A binder for this putative phage-related integrase from Bacillota faces a basic chemical problem: a surface built of helices and loops mixes oily, polar and charged groups, all solvated by water. The binder must cover the nonpolar ones closely while repaying each buried polar group for the water it loses. Here the binder is a nanobody of 124 residues, numbered sequentially along the chain rather than by an antibody scheme. All structures and binding effects below are computed, and none is measured.

Target sequence, possibly a single domain of the protein: MQIKNSTKLLLKYDVYARLLKDYLSLDEFNNLSPLTISSRRLTIVSFMNYLGDNGVASIYNCNQKNVTNYLISICNLASSTISGRTFILRHFFNYLYNASYIMYSGNEFYHFIHLMKLDG

Starting nanobody: EVQLVESGGGLVRAGGSLRLSCAASLRLDDPNVKLAGWFRQDPGKEREFVAAIDLSNGVTSYPDSVKGRFTISKDNARNAVYLQMNNLKPEDTAVYYCAVIYRDPVTGSATRYWGQGTQVTVSS

Folding the sequences together gives this model.
Amino acid sequence: MQIKNSTKLLLKYDVYARLLKDYLSLDEFNNLSPLTISSRRLTIVSFMNYLGDNGVASIYNCNQKNVTNYLISICNLASSTISGRTFILRHFFNYLYNASYIMYSGNEFYHFIHLMKLDG
Amino acid sequence: EVQLVESGGGLVRAGGSLRLSCAASLRLDDPNVKLAGWFRQDPGKEREFVAAIDLSNGVTSYPDSVKGRFTISKDNARNAVYLQMNNLKPEDTAVYYCAVIYRDPVTGSATRYWGQGTQVTVSS
């Protein structure tokens, strides 16, 4: 079933387009529902737009502070939404490490995000 | 084949300084060479991230354990990456490894290259 309307959040910064495509094309996504994939896309695009809006012009410059500040920027959303986005971002940062976009493991980001008590 | 060669390690007293060098066989000013970094490893422990630099714009990052004491830099003329280590502590004793990330612009595939390591020993 195709998505009927244009509720997709648009990616504002072309620099992230290939990375977004590569992440959403991971083999593990073949076992996920369209709703789960759509939710992950929404989160990643929201984060990528946040990075661009805040002068982070390359994923290679992304750090823990960027993630913390993003989560603060959405702190008015429902607790379940924040928890879901935190989980997705943890998964994304593990991907970034494994795909050699960042030098340190997603476990370091996970510990930091977990200490903020936003990912459960 | 890409080679990274570390040098500048040695024995130093606590409070001292060392500068590590990483000479690269690939051009560090190539826009496809994205990051350079330093890691360290004690025997029997997992490798620890120490420093990274985005080779396109010079943005650096460090863990709290070394922030303010260590500085990563690049020298395009010498095609090298450096780690300046100040106020060294016995806890900084480790083998230090240089790493570089290259990303193929056609396939999007990345390769993480490692050097052989150089020993740093800090005596109390």

The starting nanobody has no reliably modelled position on the target. Each design makes one replacement in the parent sequence, meaning the best sequence so far, and is compared with it.

## Design 1: D54E

D54E, in the nanobody's CDR2, is predicted to weaken binding. Glutamate keeps the negative charge of aspartate but holds it one methylene farther from the backbone, with more freedom to rotate. Neither version docks convincingly, so no particular contact accounts for the loss, and Asp54 stays.

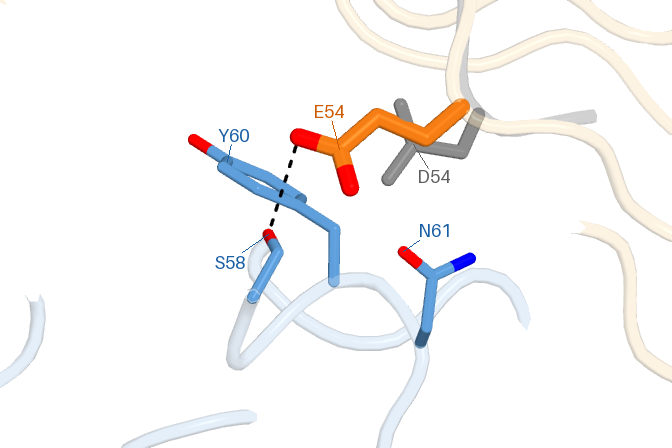
D54E is shown near the target's Ser58, Tyr60 and Asn61, with the old side chain in gray, the new one in orange and target residues in blue. These views use one predicted model apiece and draw its polar contacts as dashes; the description keeps to bonds found in a majority of the models.

## Design 2: R112W

With R112W in CDR3, computed binding goes down. A flexible, positively charged hydrogen-bond donor gives way to a rigid, largely nonpolar indole. The complex is uncertain both before and after, which leaves the cause open. The parent sequence keeps Arg112.

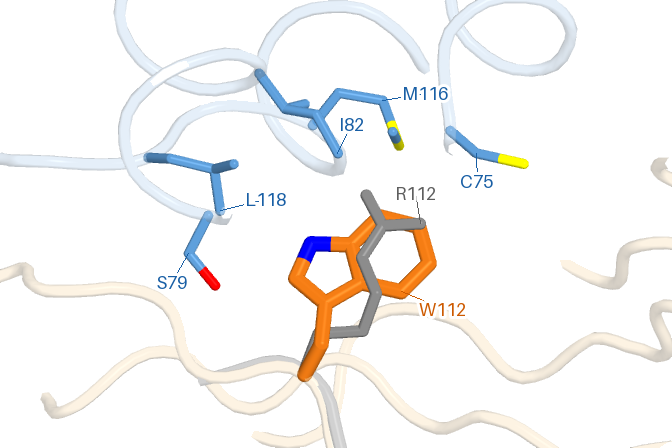
R112W is shown in overlaid models with the target's Cys75, Ser79, Ile82, Met116 and Leu118.

## Design 3: G37A

G37A, in CDR1, is expected to reduce affinity. Alanine adds just a methyl group, but that takes up room and narrows the backbone angles available to glycine. Either effect could matter, and with no dependable placement for either sequence they cannot be told apart. The replacement is dropped.

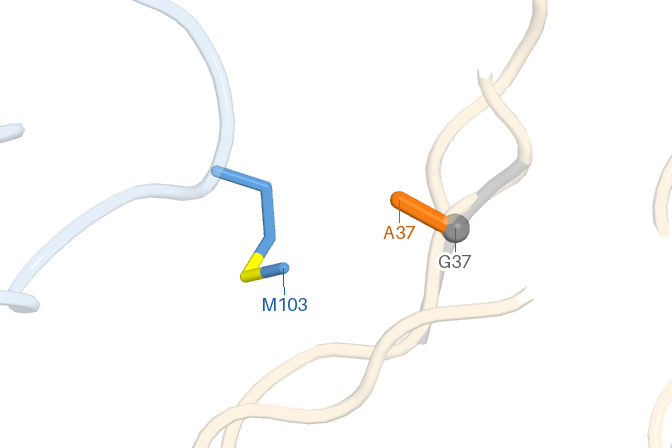
G37A is shown in overlaid models beside the target's Met103.

## Design 4: G37Y

Computed binding falls with G37Y. Tyrosine brings to this CDR1 position a broad ring and a hydroxyl, useful groups where there is space for them. The nanobody still finds no well-defined seat on the target, and Gly37 remains.

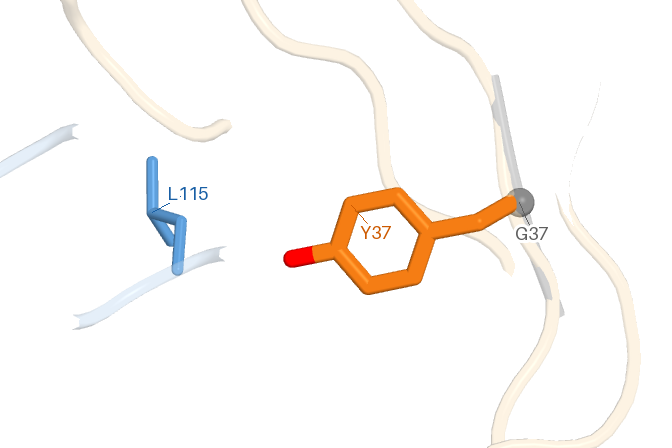
G37Y is shown in overlaid models beside the target's Leu115.

## Design 5: G37F

G37F is predicted to be damaging. Phenylalanine offers the ring without the hydroxyl, so the hydroxyl alone is unlikely to explain the tyrosine result. There are again no trustworthy contacts to compare, and the parent sequence is unchanged.

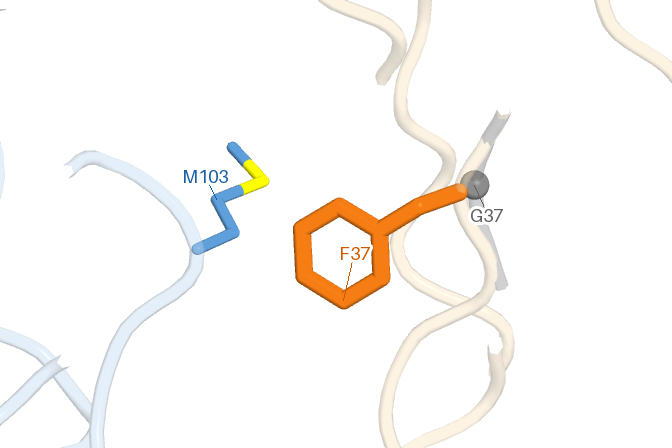
G37F is shown in overlaid models with the target's Met103.

## Design 6: G37L

For G37L, the prediction is weaker binding, and the docking stays unresolved. Small, aromatic and branched aliphatic side chains have now all fared worse than glycine. A reasonable inference is that the nanobody needs either the empty space or the backbone freedom at this position, so glycine is retained.

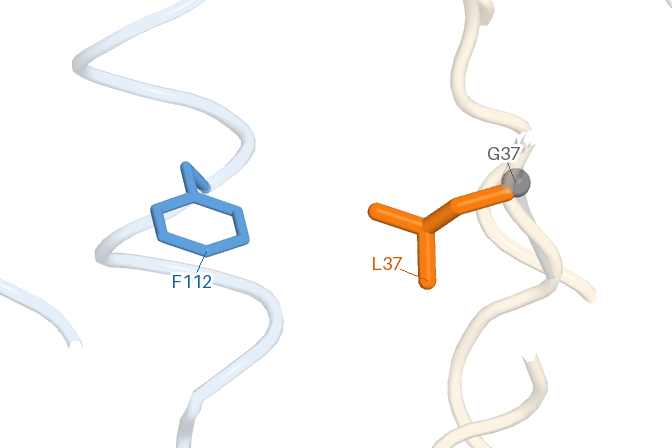
G37L is shown in overlaid models near the target's Phe112.

## Design 7: L35I

L35I, also in CDR1, lowers computed binding. Isoleucine matches leucine in size and oiliness but branches closer to the backbone, changing its shape. Because neither complex is well defined, contacts offer no explanation. Leu35 is kept.

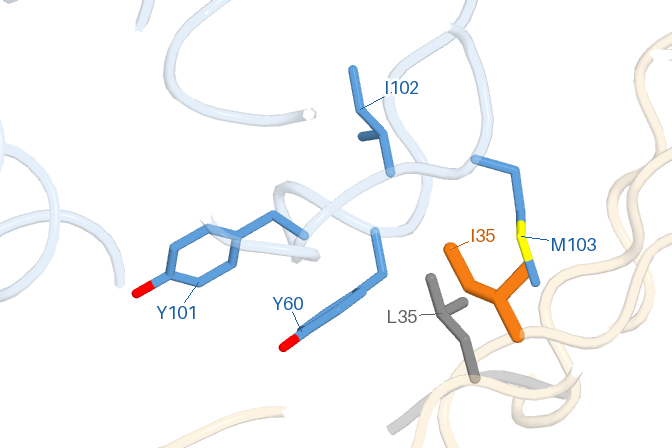
L35I is shown with the target's Tyr60, Tyr101, Ile102 and Met103.

## Design 8: R103E

R103E, in CDR3, is predicted to strengthen binding greatly. With Arg103 the nanobody has no settled position; with Glu103 a defined complex appears, in which the new side chain lies against the target's Tyr60 and forms a hydrogen bond with it.

The pairing makes chemical sense, since a carboxylate is a good acceptor for a phenolic hydroxyl, while the methylenes behind it can rest on the ring. Removing the long, positive arginine may contribute as well, and this comparison does not separate the two effects. The design becomes the parent sequence.

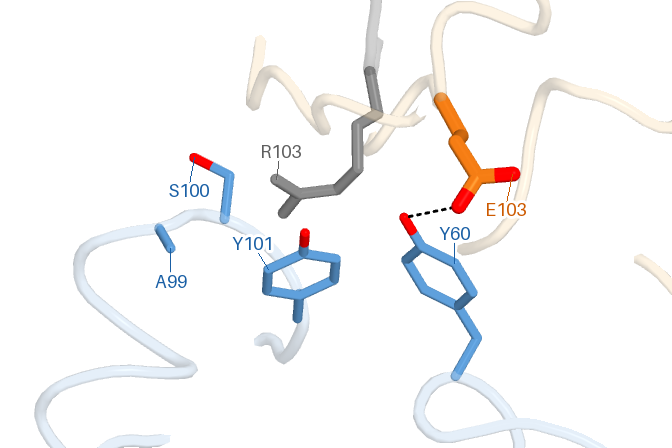
R103E is shown with the target's Tyr60, Ala99, Ser100 and Tyr101.

## Design 9: S109Y

Computed binding goes up with S109Y, another CDR3 replacement. Ser109 only grazes the target's Arg18, whereas Tyr109 reaches Arg18, Asp22 and Tyr101, though all lightly. In CDR2, the nanobody's Ser56 also gains a hydrogen bond to the target's Asn61.

Tyrosine suits a patch that mixes charged and aromatic groups, because it offers both a flat face and a polar tip. Given how faint its contacts are, part of the gain may come from a small adjustment of the whole interface. Tyr109 is carried forward with Glu103.

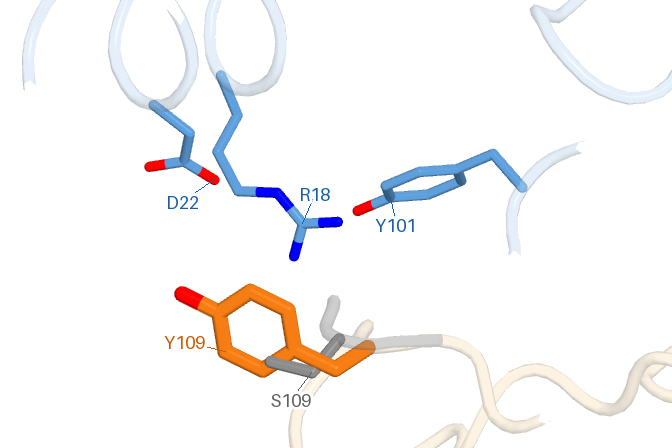
S109Y is shown with the target's Arg18, Asp22 and Tyr101.

## Design 10: A110P

A110P, the neighboring position in CDR3, is expected to enhance affinity by a large margin. Proline rests against the same target residues as alanine: Tyr60, Ser100 and Tyr101. The new contacts arise next door, where the nanobody's Tyr109 now presses against the target's Asp22 and hydrogen-bonds to it.

Proline's ring restricts the backbone, so it plausibly holds the loop in a shape that presents Tyr109 to the carboxylate. That ring is also a good nonpolar partner for tyrosine side chains. A replacement can thus work through its neighbor, and Pro110 joins the parent sequence.

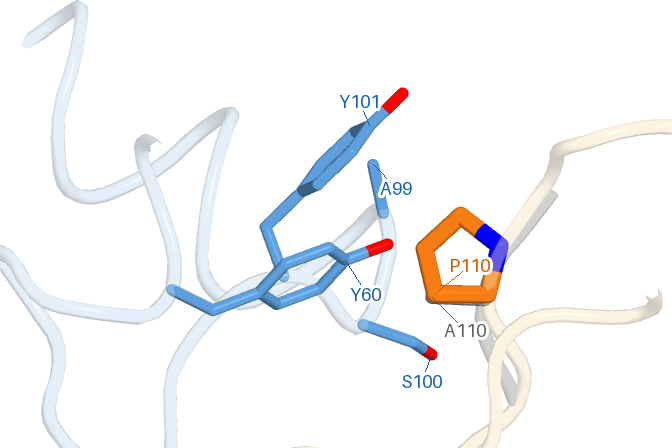
A110P is shown with the target's Tyr60, Ala99, Ser100 and Tyr101.

## Design 11: L35Y

L35Y, in CDR1, is predicted to weaken binding. Leu35 lies against the target's Met103. Tyrosine keeps that contact, extends to the target's Tyr60 and hydrogen-bonds to its backbone, but the nanobody's Ile101 loses its own contact with Tyr60.

The larger ring appears to gain its place at the expense of a CDR3 contact, so an added hydrogen bond need not be a net benefit. Since isoleucine also fares worse in the earlier background, leucine's particular shape may be what suits this position. Leu35 stays.

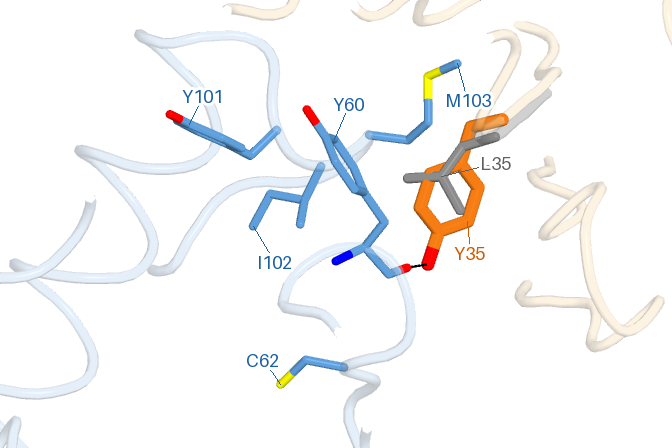
L35Y is shown with the target's Tyr60, Cys62, Tyr101, Ile102 and Met103.

## Design 12: R112Y

Computed binding drops sharply with R112Y in CDR3. In the parent sequence, Arg112 hydrogen-bonds to the backbone of the target's Tyr97 and Ile102 and lies along Tyr97 and Ser100, while its own backbone bonds to Ser100. With tyrosine, the complex can no longer be modelled reliably.

A guanidinium group on a flexible stalk can donate to several backbone carbonyls at once. Neither tyrosine nor the tryptophan tried earlier can copy that arrangement, which may explain why both lose ground. Arginine is retained.

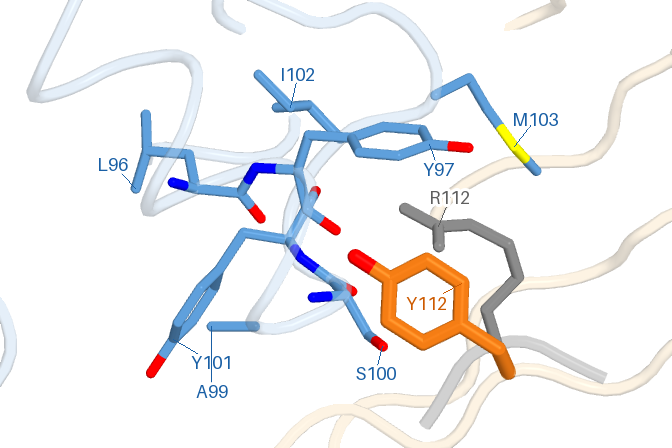
R112Y is shown in overlaid models with the target's Leu96, Tyr97, Ala99, Ser100, Tyr101, Ile102 and Met103.

## Design 13: I101Q

I101Q, in CDR3, is predicted to be severely damaging. The nanobody's Ile101 nestles among the target's Tyr60, Ser100, Ile102 and Met103, a largely nonpolar setting, and the glutamine version loses any clear binding arrangement. The likely cause is that an amide is costly to strip of water and fills this space less well than a branched hydrocarbon. The parent sequence keeps Ile101.

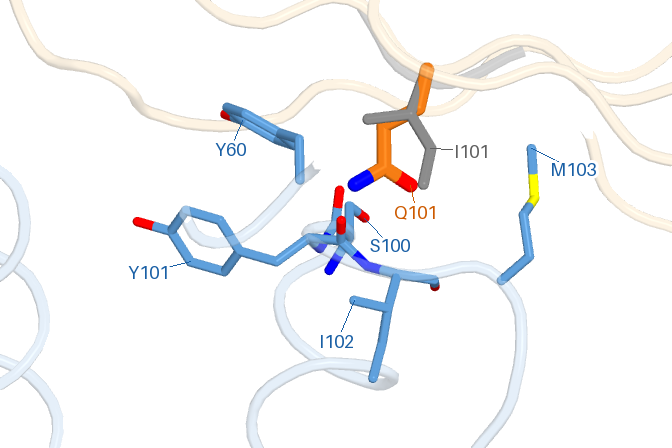
I101Q is shown in overlaid models with the target's Tyr60, Ser100, Tyr101, Ile102 and Met103.

## Design 14: T111N

T111N, in CDR3, is predicted to be tolerated, leaving binding about the same. Threonine and asparagine each just brush the target's Ser100, consistent with a side chain that contributes little. A backbone hydrogen bond between the nanobody's Thr107 and the target's Arg18 disappears without evident cost. As there is no gain, Thr111 remains.

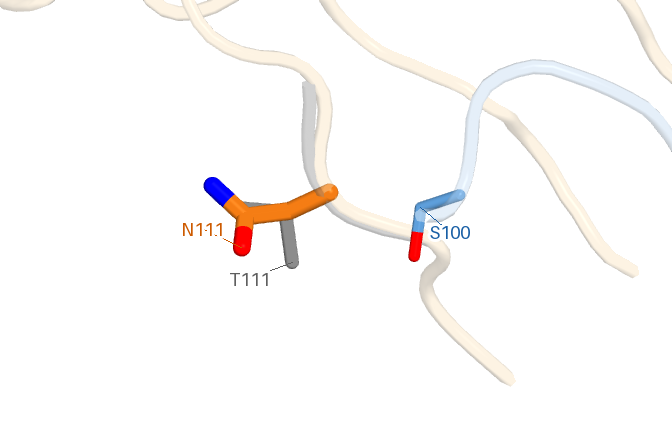
T111N is shown beside the target's Ser100.

## Design 15: G37S

G37S, in CDR1, is expected to reduce affinity steeply. Gly37 makes only glancing contact with the target's Met103, yet with serine the modelled complex loses its definition. Every side chain tried here, polar or nonpolar, does worse than none. Crowding near Met103 or a disturbed nanobody backbone would each fit that pattern, and glycine stays.

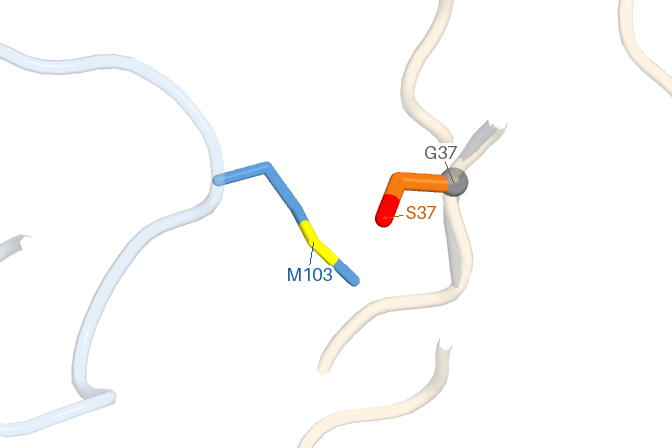
G37S is shown in overlaid models beside the target's Met103.

## What the target asks of a binder

The best sequence is design 10, which combines R103E, S109Y and A110P. Its predicted binding is far stronger than that of the starting nanobody, and its interface is modelled with confidence.

Final nanobody: EVQLVESGGGLVRAGGSLRLSCAASLRLDDPNVKLAGWFRQDPGKEREFVAAIDLSNGVTSYPDSVKGRFTISKDNARNAVYLQMNNLKPEDTAVYYCAVIYEDPVTGYPTRYWGQGTQVTVSS

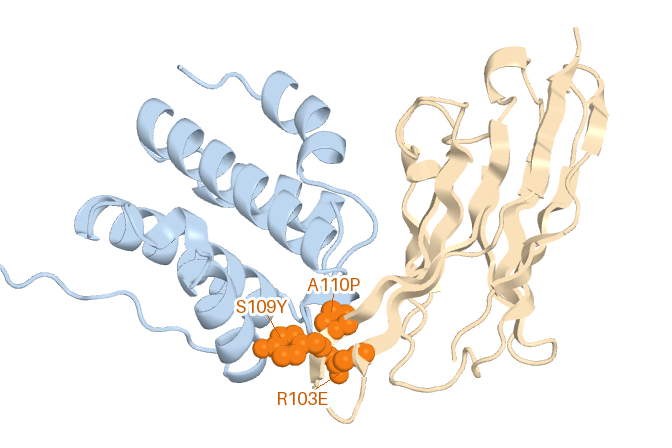
The whole final complex is shown with the target in pale blue, the nanobody in pale orange and the side chains that differ from the start as orange spheres.

The predictions favor a binder that surrounds the target's Tyr60 and Met103. Around Tyr60, they favor an acidic hydrogen-bond acceptor at nanobody position 103, a branched nonpolar side chain at 101 and proline at 110, with Lys34 also in contact. The target's Met103 is covered by the nanobody's Leu35, Phe39, Phe49, Ala52, Ala99 and Ile101, although of these only positions 35 and 101 are tested.

Polar contacts complete the modelled interface. Arginine at nanobody position 112 engages the target backbone at Tyr97 and Ile102, tyrosine at 109 spans the target's Arg18 and Asp22, and the nanobody's Asp54 and Ser56 hydrogen-bond to the target's Asn61. Position 111 accepts either threonine or asparagine.

The predictions argue against adding a side chain at nanobody position 37, placing an aromatic ring at 112 or a polar amide at 101, and exchanging Leu35 for isoleucine or tyrosine. Above all, they favor a CDR3 shaped to present its polar groups while leaving the nonpolar contacts around Tyr60 and Met103 intact.